# Shaping a minibinder against a gecko C-type lectin

The target is the LmsL-like C-type lectin from Gekkota, possibly a single domain of it: MTLFAGLFFCLLGSLLSSSWAEAAPQPELQAGTHCPFNTHSIKEGNAWYCYELYERPRSFPKAEVVCQQNRNGGHLASITSKKQTESIGGYISEISKEKARVWIGLYREQNSDLVRGWRWTDGSFFDYKNWVKGEPNNAGGDEFCVELTAESGFERWNDVSCSSEKSFLCRWRVL

The starting design is a 64-residue minibinder: MRIEGYNFEILNRPTRFREDDDTWIQFRARDRDDDGRRRDDDDRYLVFIEFDPNGNYSLLRFKV

This is the structural model for those sequences.
Amino acid sequence: MTLFAGLFFCLLGSLLSSSWAEAAPQPELQAGTHCPFNTHSIKEGNAWYCYELYERPRSFPKAEVVCQQNRNGGHLASITSKKQTESIGGYISEISKEKARVWIGLYREQNSDLVRGWRWTDGSFFDYKNWVKGEPNNAGGDEFCVELTAESGFERWNDVSCSSEKSFLCRWRVL
Amino acid sequence: MRIEGYNFEILNRPTRFREDDDTWIQFRARDRDDDGRRRDDDDRYLVFIEFDPNGNYSLLRFKV
């Protein structure tokens, strides 16, 4: 703790003003939709949402940062219905070149309670579940982040270490 | 720990991992006020801090 915290504190103390200087891309919107070209759209209630698969492997927190930086209101995707599950699975299955597993925005606190404390990074209400059979299992004791598995057609959820690097799915609201 | 207007009380042994040239630090925390007192909501967070080789950093925290 002290050595780690001391090192961390010294580095952070010299950089109290963080710079988020990377310019967000401004993609062209597709005709007839409010989502950028080569992204996927789903109407959810009275609003449209855009989904974008990124295949440069990233850790969970870096993936969330990329989603937030690249799109206004962007986050790792929440999945709160069977309609979203099937639509997203079809999108990823069709366009993925790497067929790597995919981060979604589900996480929990570091404790042994695998039933409670799951939350979406975008603040969506958590009640819909689509775990792979036998998950979440917190294998290794540090599995706090959630991926879509390739063998399920990118529809089923597995808990894994947040430091694992993989493809990721961003989601944001149009308008 | 004080960073970006937060005064974190670290609740576990932090973990560290590398990604590209960056280093990430992951820990659980409570956010305390400037006097070190526990805030009324007593919320807990999963916190990630990334720093690059030049010492620039960014912070992410998620309520748990």

The site on the target spans a helix bearing F60, P61, K62, E64 and V65, strand residue F144, and loops that include R56 to S59, Y107 to Q110, R119, T121, D142 and S161 to E165. All structures and outcomes here are predicted by a model, not measured, and real binding may differ.

Each trial makes one or more swaps in the incumbent, the best design so far, and is judged against it.

## 1. What do F17L and W24D do?

Both swaps replace aromatic residues on the binder's strands. F17 rests on target S59 and S163, and W24 lies against target P61 and K62.

Result: The variant is a far poorer predicted binder, and the model cannot place it reliably. Losing two broad rings and putting a charge beside a proline may cost too much buried surface, though neither swap is tested alone.

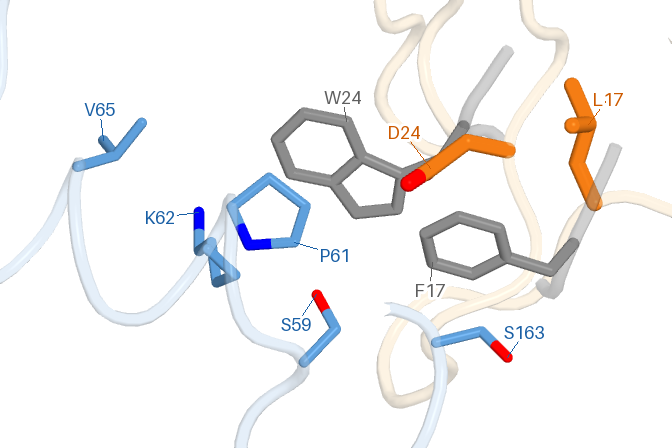
W24D and F17L on the earlier pose near target S59, P61, K62 and S163, with old side chains gray, new ones orange and target residues blue. The close-ups each come from a single predicted structure, whose polar contacts are dashed; some don't hold up in repeat predictions, and the text doesn't count them.

## 2. How does F17W fare?

This swap enlarges the binder ring that sits on target S59 and S163.

Result: Predicted binding is improved, and F17W enters the incumbent. The tryptophan keeps both serines and also reaches target P61, although binder L60 loses touch with target V65. Prolines stack well against aromatic faces, which probably explains the gain.

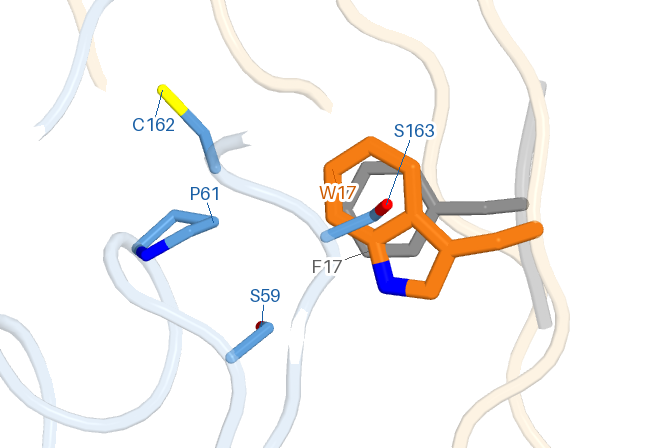
F17W with target S59, P61, C162 and S163.

## 3. What comes of E19T, R38D and V64I?

Binder E19 hydrogen-bonds to target S59, including its backbone, and contacts target K62 and E165, despite sharing the latter's charge. Binder R38 has no lasting contact, and the terminal V64 touches target Y107 and E109.

Result: The trio is expected to hurt badly, and no dependable pose emerges. Threonine may be too short to reproduce the glutamate's hydrogen bonds, but the other swaps could contribute.

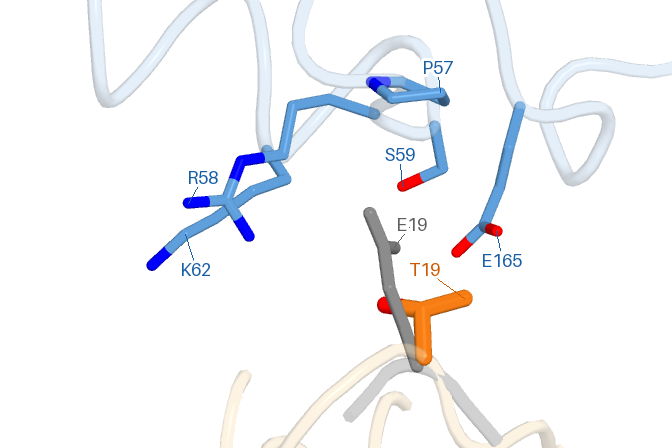
E19T with target R58, S59, K62 and E165.

## 4. What does K63P change?

K63, on the binder's last strand, hydrogen-bonds through its backbone to target Y107 and R119.

Result: Predicted binding is essentially unchanged, so the incumbent keeps K63. Proline makes the same backbone bonds. Since it has no amide hydrogen, they likely run through the carbonyl, with the lysine side chain adding little.

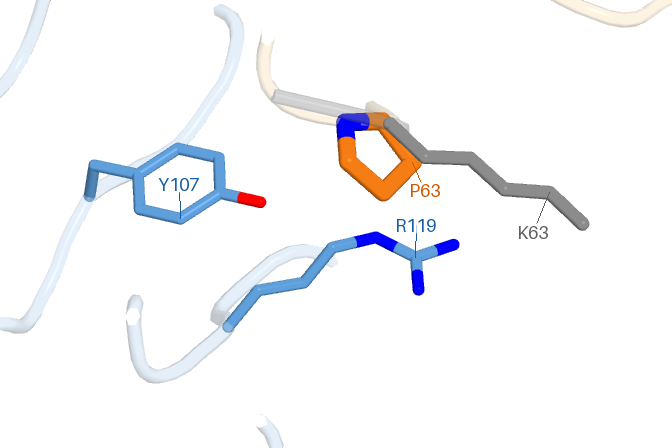
K63P with target Y107 and R119.

## 5. Where do E19Q, F48Y and V64I lead?

Binder E19 loses its charge next to target S59 and K62. F48, a strand residue lying on target P61 and C162, gains a hydroxyl, and V64 grows beside target Y107 and E109.

Result: Predicted binding is sharply reduced, and the binder docks differently. Q19 now bonds to target S163, Y48 adds target F60, and I64 only grazes target Y107 and T121. Losing the anchor at S59 may matter, but the swaps cannot be separated.

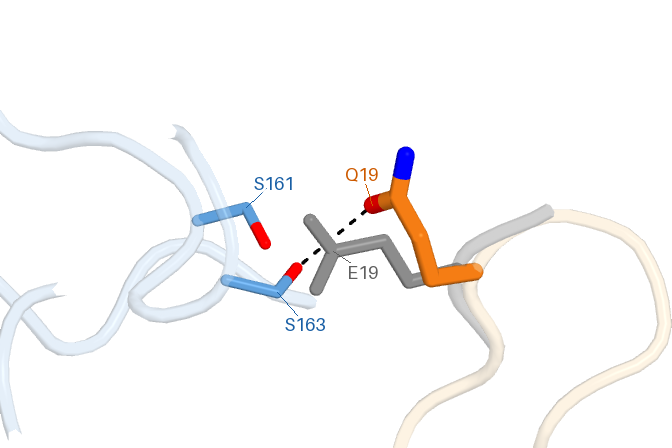
E19Q near target S161 and S163, with the old binder laid onto the new pose.

## 6. What about N12L with K63N?

N12, in a binder loop, hydrogen-bonds to target Q110. Binder K63 holds target Y107 and R119 through its backbone.

Result: This is a much poorer predicted binder, with a shifted pose. L12 makes no persistent contact, and N63 merely brushes target T121. Leucine's side chain cannot hydrogen-bond, and asparagine may disturb the strand in a way proline does not; either could be responsible.

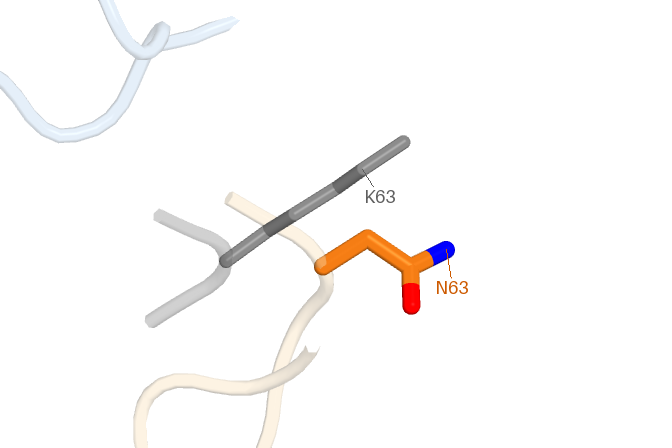
K63N, with the old binder laid onto the new pose and no target residue near enough to draw.

## 7. How do R61A and F62L play out?

These swaps are neighbors on the binder's last strand. R61 has no regular partner on the target, while F62 lies among target F60, E64, Y107 and T121.

Result: The pair is expected to help, and both swaps are carried forward. L62 retains target Y107 and T121, and A61 stays clear of the interface. Elsewhere, binder R44 gains a salt bridge to target E109, and the backbone of binder V64 bonds to target R119. Smaller side chains may let this edge settle more closely, though neither swap can be credited alone.

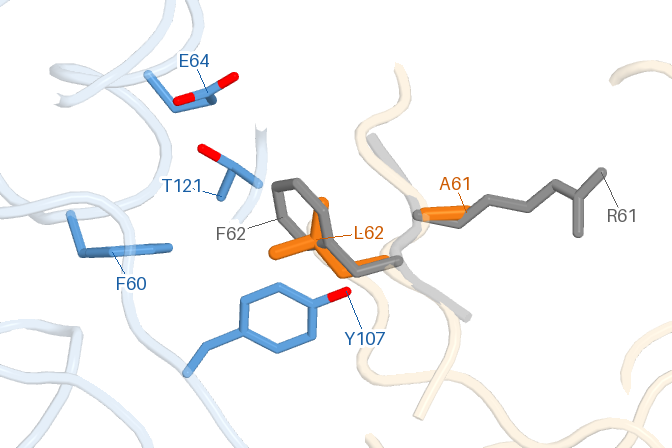
F62L and R61A with target F60, E64, Y107 and T121.

## 8. What follows from W17Q, R44N and L62I?

Binder W17 covers target S59, P61 and S163, R44 pairs with target E109, and L62 sits against target Y107 and T121.

Result: Predicted binding drops steeply, leaving the binder's position uncertain. An aromatic face and a positive charge disappear while the branching at position 62 changes, and any of these might account for it.

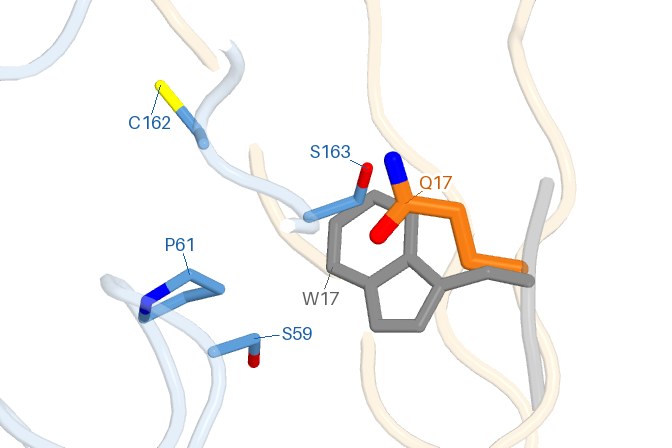
W17Q on the earlier pose, with target S59, P61, C162 and S163.

## 9. What is the effect of V64A?

The binder's last residue, V64, touches target Y107 and E109, and its backbone bonds to target R119.

Result: Predicted binding stays about level, and the incumbent stands. Alanine keeps only the contact with target E109, suggesting that the valine's other interactions are worth little.

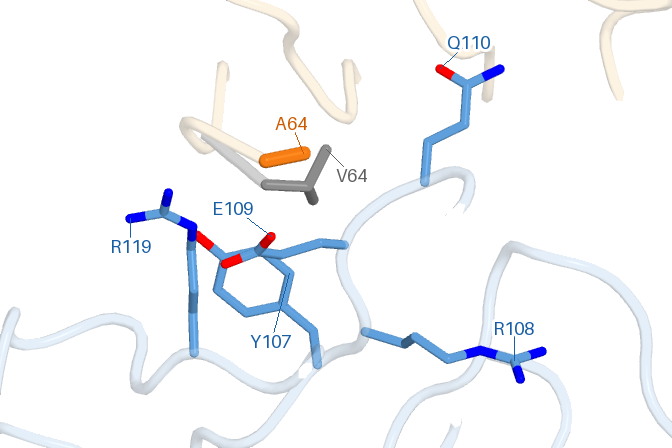
V64A with target Y107, E109 and R119.

## 10. What happens with L60Q?

Binder L60, on the last strand, leans against P61 and E64 in the target's helix.

Result: The swap is expected to hurt severely. The binder adopts another pose, with Q60 against target P61 and K62. Glutamine is similar in size but polar, so this spot seems to need a nonpolar surface.

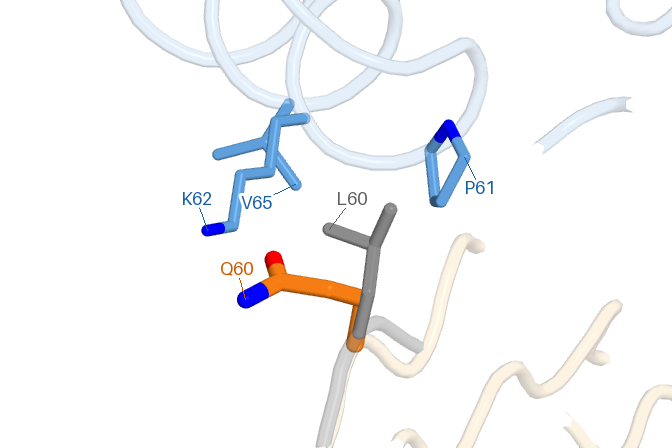
L60Q near target P61, K62 and V65, with the old binder laid onto the new pose.

## 11. How does F48L compare?

Binder F48 sets its ring against target P61 and C162.

Result: Predicted binding is greatly reduced, with no trustworthy pose. Leucine is still hydrophobic, so the patch probably needs the reach or flat face of a ring as well.

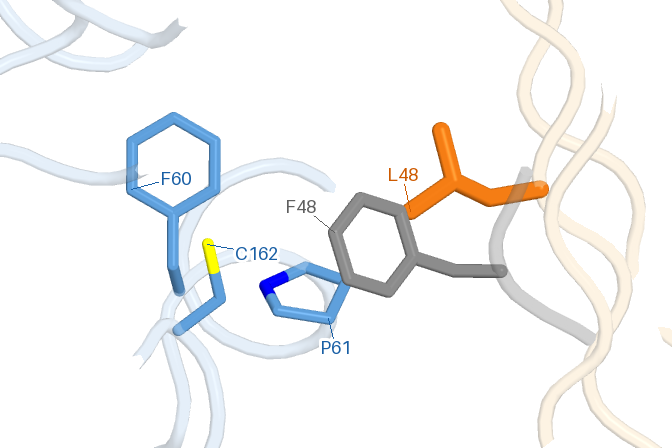
F48L with target F60, P61 and C162.

## 12. What do Q26F, R28L and L60F bring?

All three swaps sit on binder strands. Q26 skims target F144 and C162, R28 lies along target E109 and Q110, and L60 meets target P61 and E64.

Result: The design is a far poorer predicted binder and finds no convincing placement. The new rings may crowd the interface, or leucine may suit the polar E109 loop poorly; this trial cannot say which.

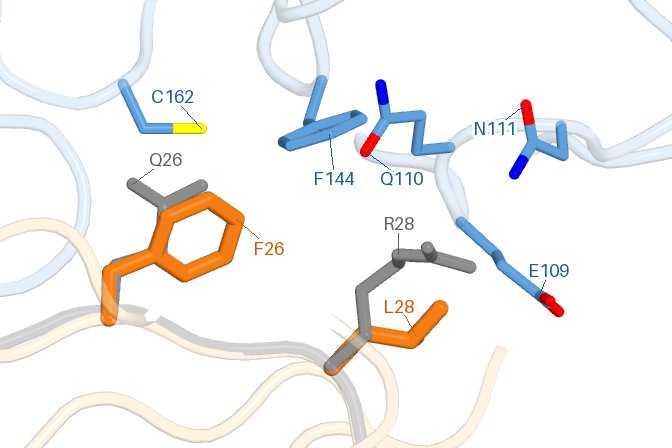
R28L and Q26F on the earlier pose, with target E109, Q110, F144 and C162.

## 13. How do T15K, R28S and V64A work out?

Binder T15 is a strand residue without a consistent target contact. R28 runs along target E109 and Q110, and V64 touches target Y107, E109 and R119.

Result: Predicted binding is improved, and all three swaps join the incumbent. K15 forms a salt bridge with target D142 and hydrogen-bonds to target S161 and S163. S28 bonds to target E109 and the backbone of Q110, while A64 touches only E109. Binder N12 also engages target Q110, and binder R44 nestles against target E109.

V64A was neutral alone, so the gain likely comes from lysine reaching an acidic partner, serine fitting closer to the loop, or both.

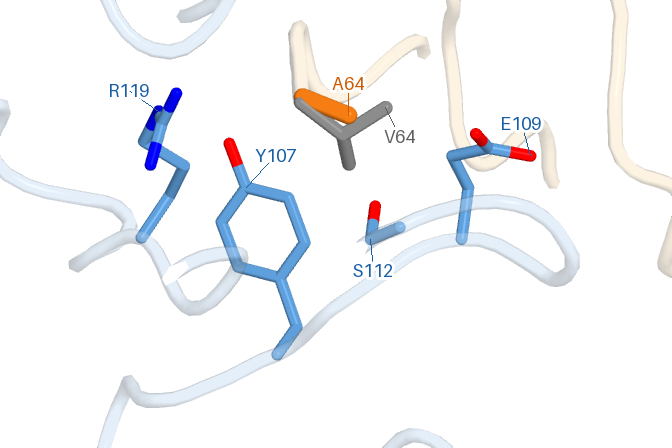
V64A near target Y107, E109 and R119, with the old binder laid onto the new pose.

## 14. What is the outcome of E19K and L62W?

Binder E19, bonded to target S59 and lying by target K62 and E165, has its charge reversed. Binder L62, now touching target F60, Y107 and T121, becomes much larger.

Result: Together they are expected to hurt greatly. K19 forms a salt bridge with target E165 but gives up S59 and K62. W62 adds target E64, while binder F48 loses target F60 and binder L60 loses target E64. The new contacts apparently fail to repay the lost ones, though the blame cannot be divided.

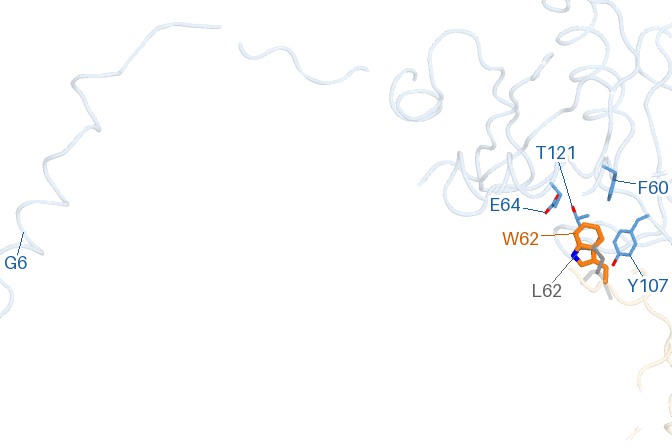
L62W with target F60, E64, Y107 and T121.

## 15. What does F48K do?

In the incumbent, binder F48 contacts target F60, P61 and C162.

Result: Predicted binding falls a long way, and the model settles on no clear pose. Lysine brings a charge to a nonpolar patch and, like leucine, lacks the ring this position seems to need.

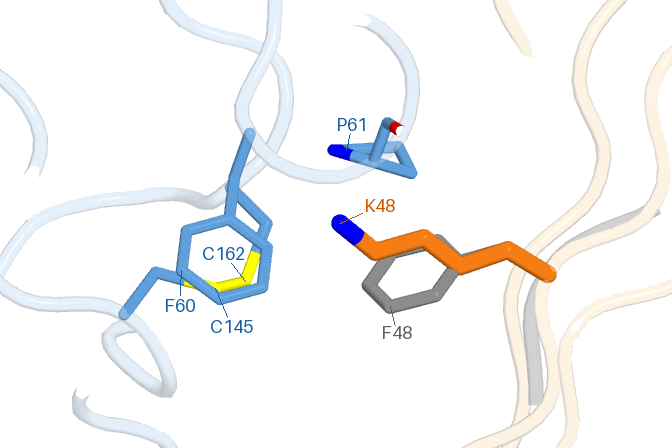
F48K on the earlier pose, with target F60, P61, C145 and C162.

## 16. What becomes of E19Y, R44L and L62H?

Binder E19 bonds to target S59, R44 makes its salt bridge with target E109, and L62 contacts target F60, Y107 and T121.

Result: The variant is a much poorer predicted binder, with no reliable docking. Two charged contacts are replaced and a hydrophobic one turns more polar, so the cause is open. Every variant lacking E19 has fared badly, but always with other swaps present.

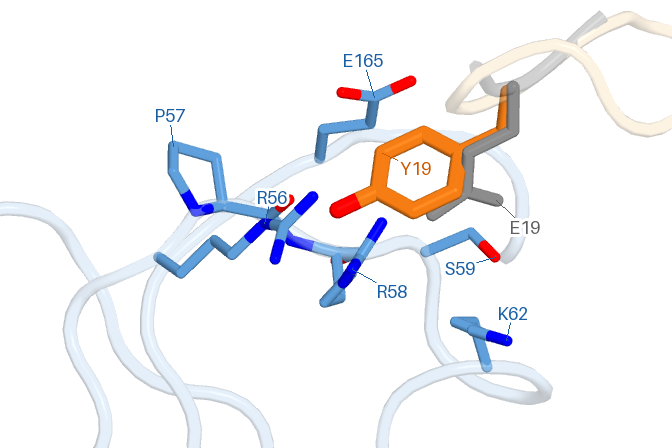
E19Y on the earlier pose, with target R58, S59, K62 and E165.

## 17. How does L60A turn out?

This swap shortens the binder leucine resting on target P61 and E64.

Result: Predicted binding is heavily reduced. A60 no longer holds the target, binder L62 loses target F60 and T121, and binder S28 loosens against target E109. Taken with L60Q, this suggests the position needs both nonpolar character and enough bulk to seat the strand.

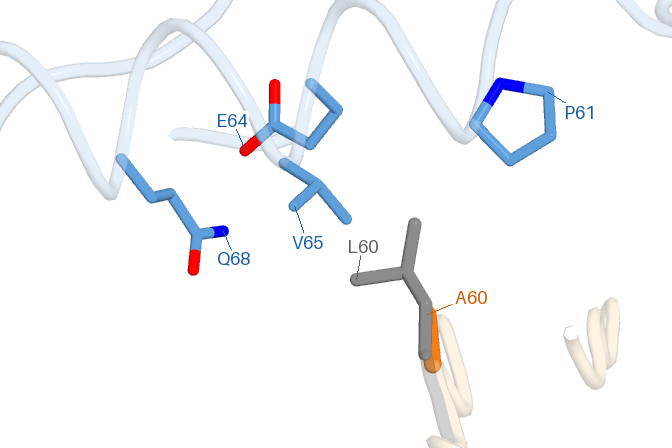
L60A with target P61, E64, V65 and Q68.

## What this target wants from a binder

The best design overall comes from trial 13 and carries T15K, F17W, R28S, R61A, F62L and V64A. It is a far better predicted binder than the start, with a confidently modelled interface.

Its sequence is: MRIEGYNFEILNRPKRWREDDDTWIQFSARDRDDDGRRRDDDDRYLVFIEFDPNGNYSLLALKA

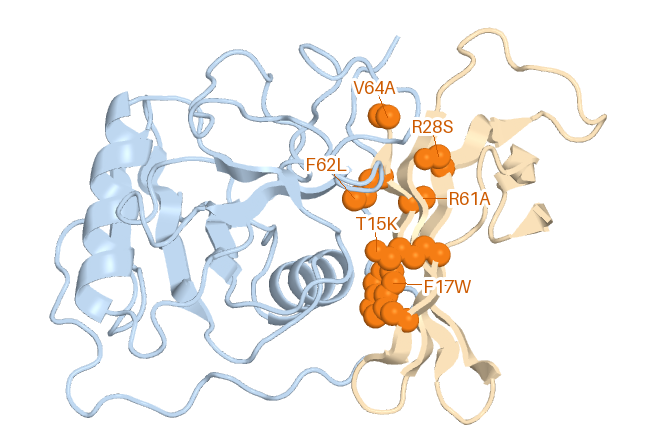
The final complex, with the target pale blue, the binder pale orange and side chains that differ from the start as orange spheres.

The predictions favor a hydrophobic cluster around target P61. Single swaps support tryptophan at binder position 17, phenylalanine at 48 and leucine at 60. Binder W24 also covers P61, and binder L46 and L62 extend the nonpolar surface to target Y107, though none of these is tested alone.

Around that core, the favored design matches polar partners. Binder K15 pairs with target D142, binder R44 and S28 with target E109, and binder N12 with target Q110. Binder E19 hydrogen-bonds to target S59 and looks worth keeping despite the nearby E165. Evidence for all of these comes from combined swaps. The salt bridges from binder D20 to target R56 and R58, and from binder E50 to target K62, are untested.

The binder's tail is more forgiving, accepting proline at 63 or alanine at 64. The predictions argue against losing the ring at 48, shrinking 60 or making it polar, and, less certainly, trading the hydrogen bonds of E19 for a salt bridge to target E165.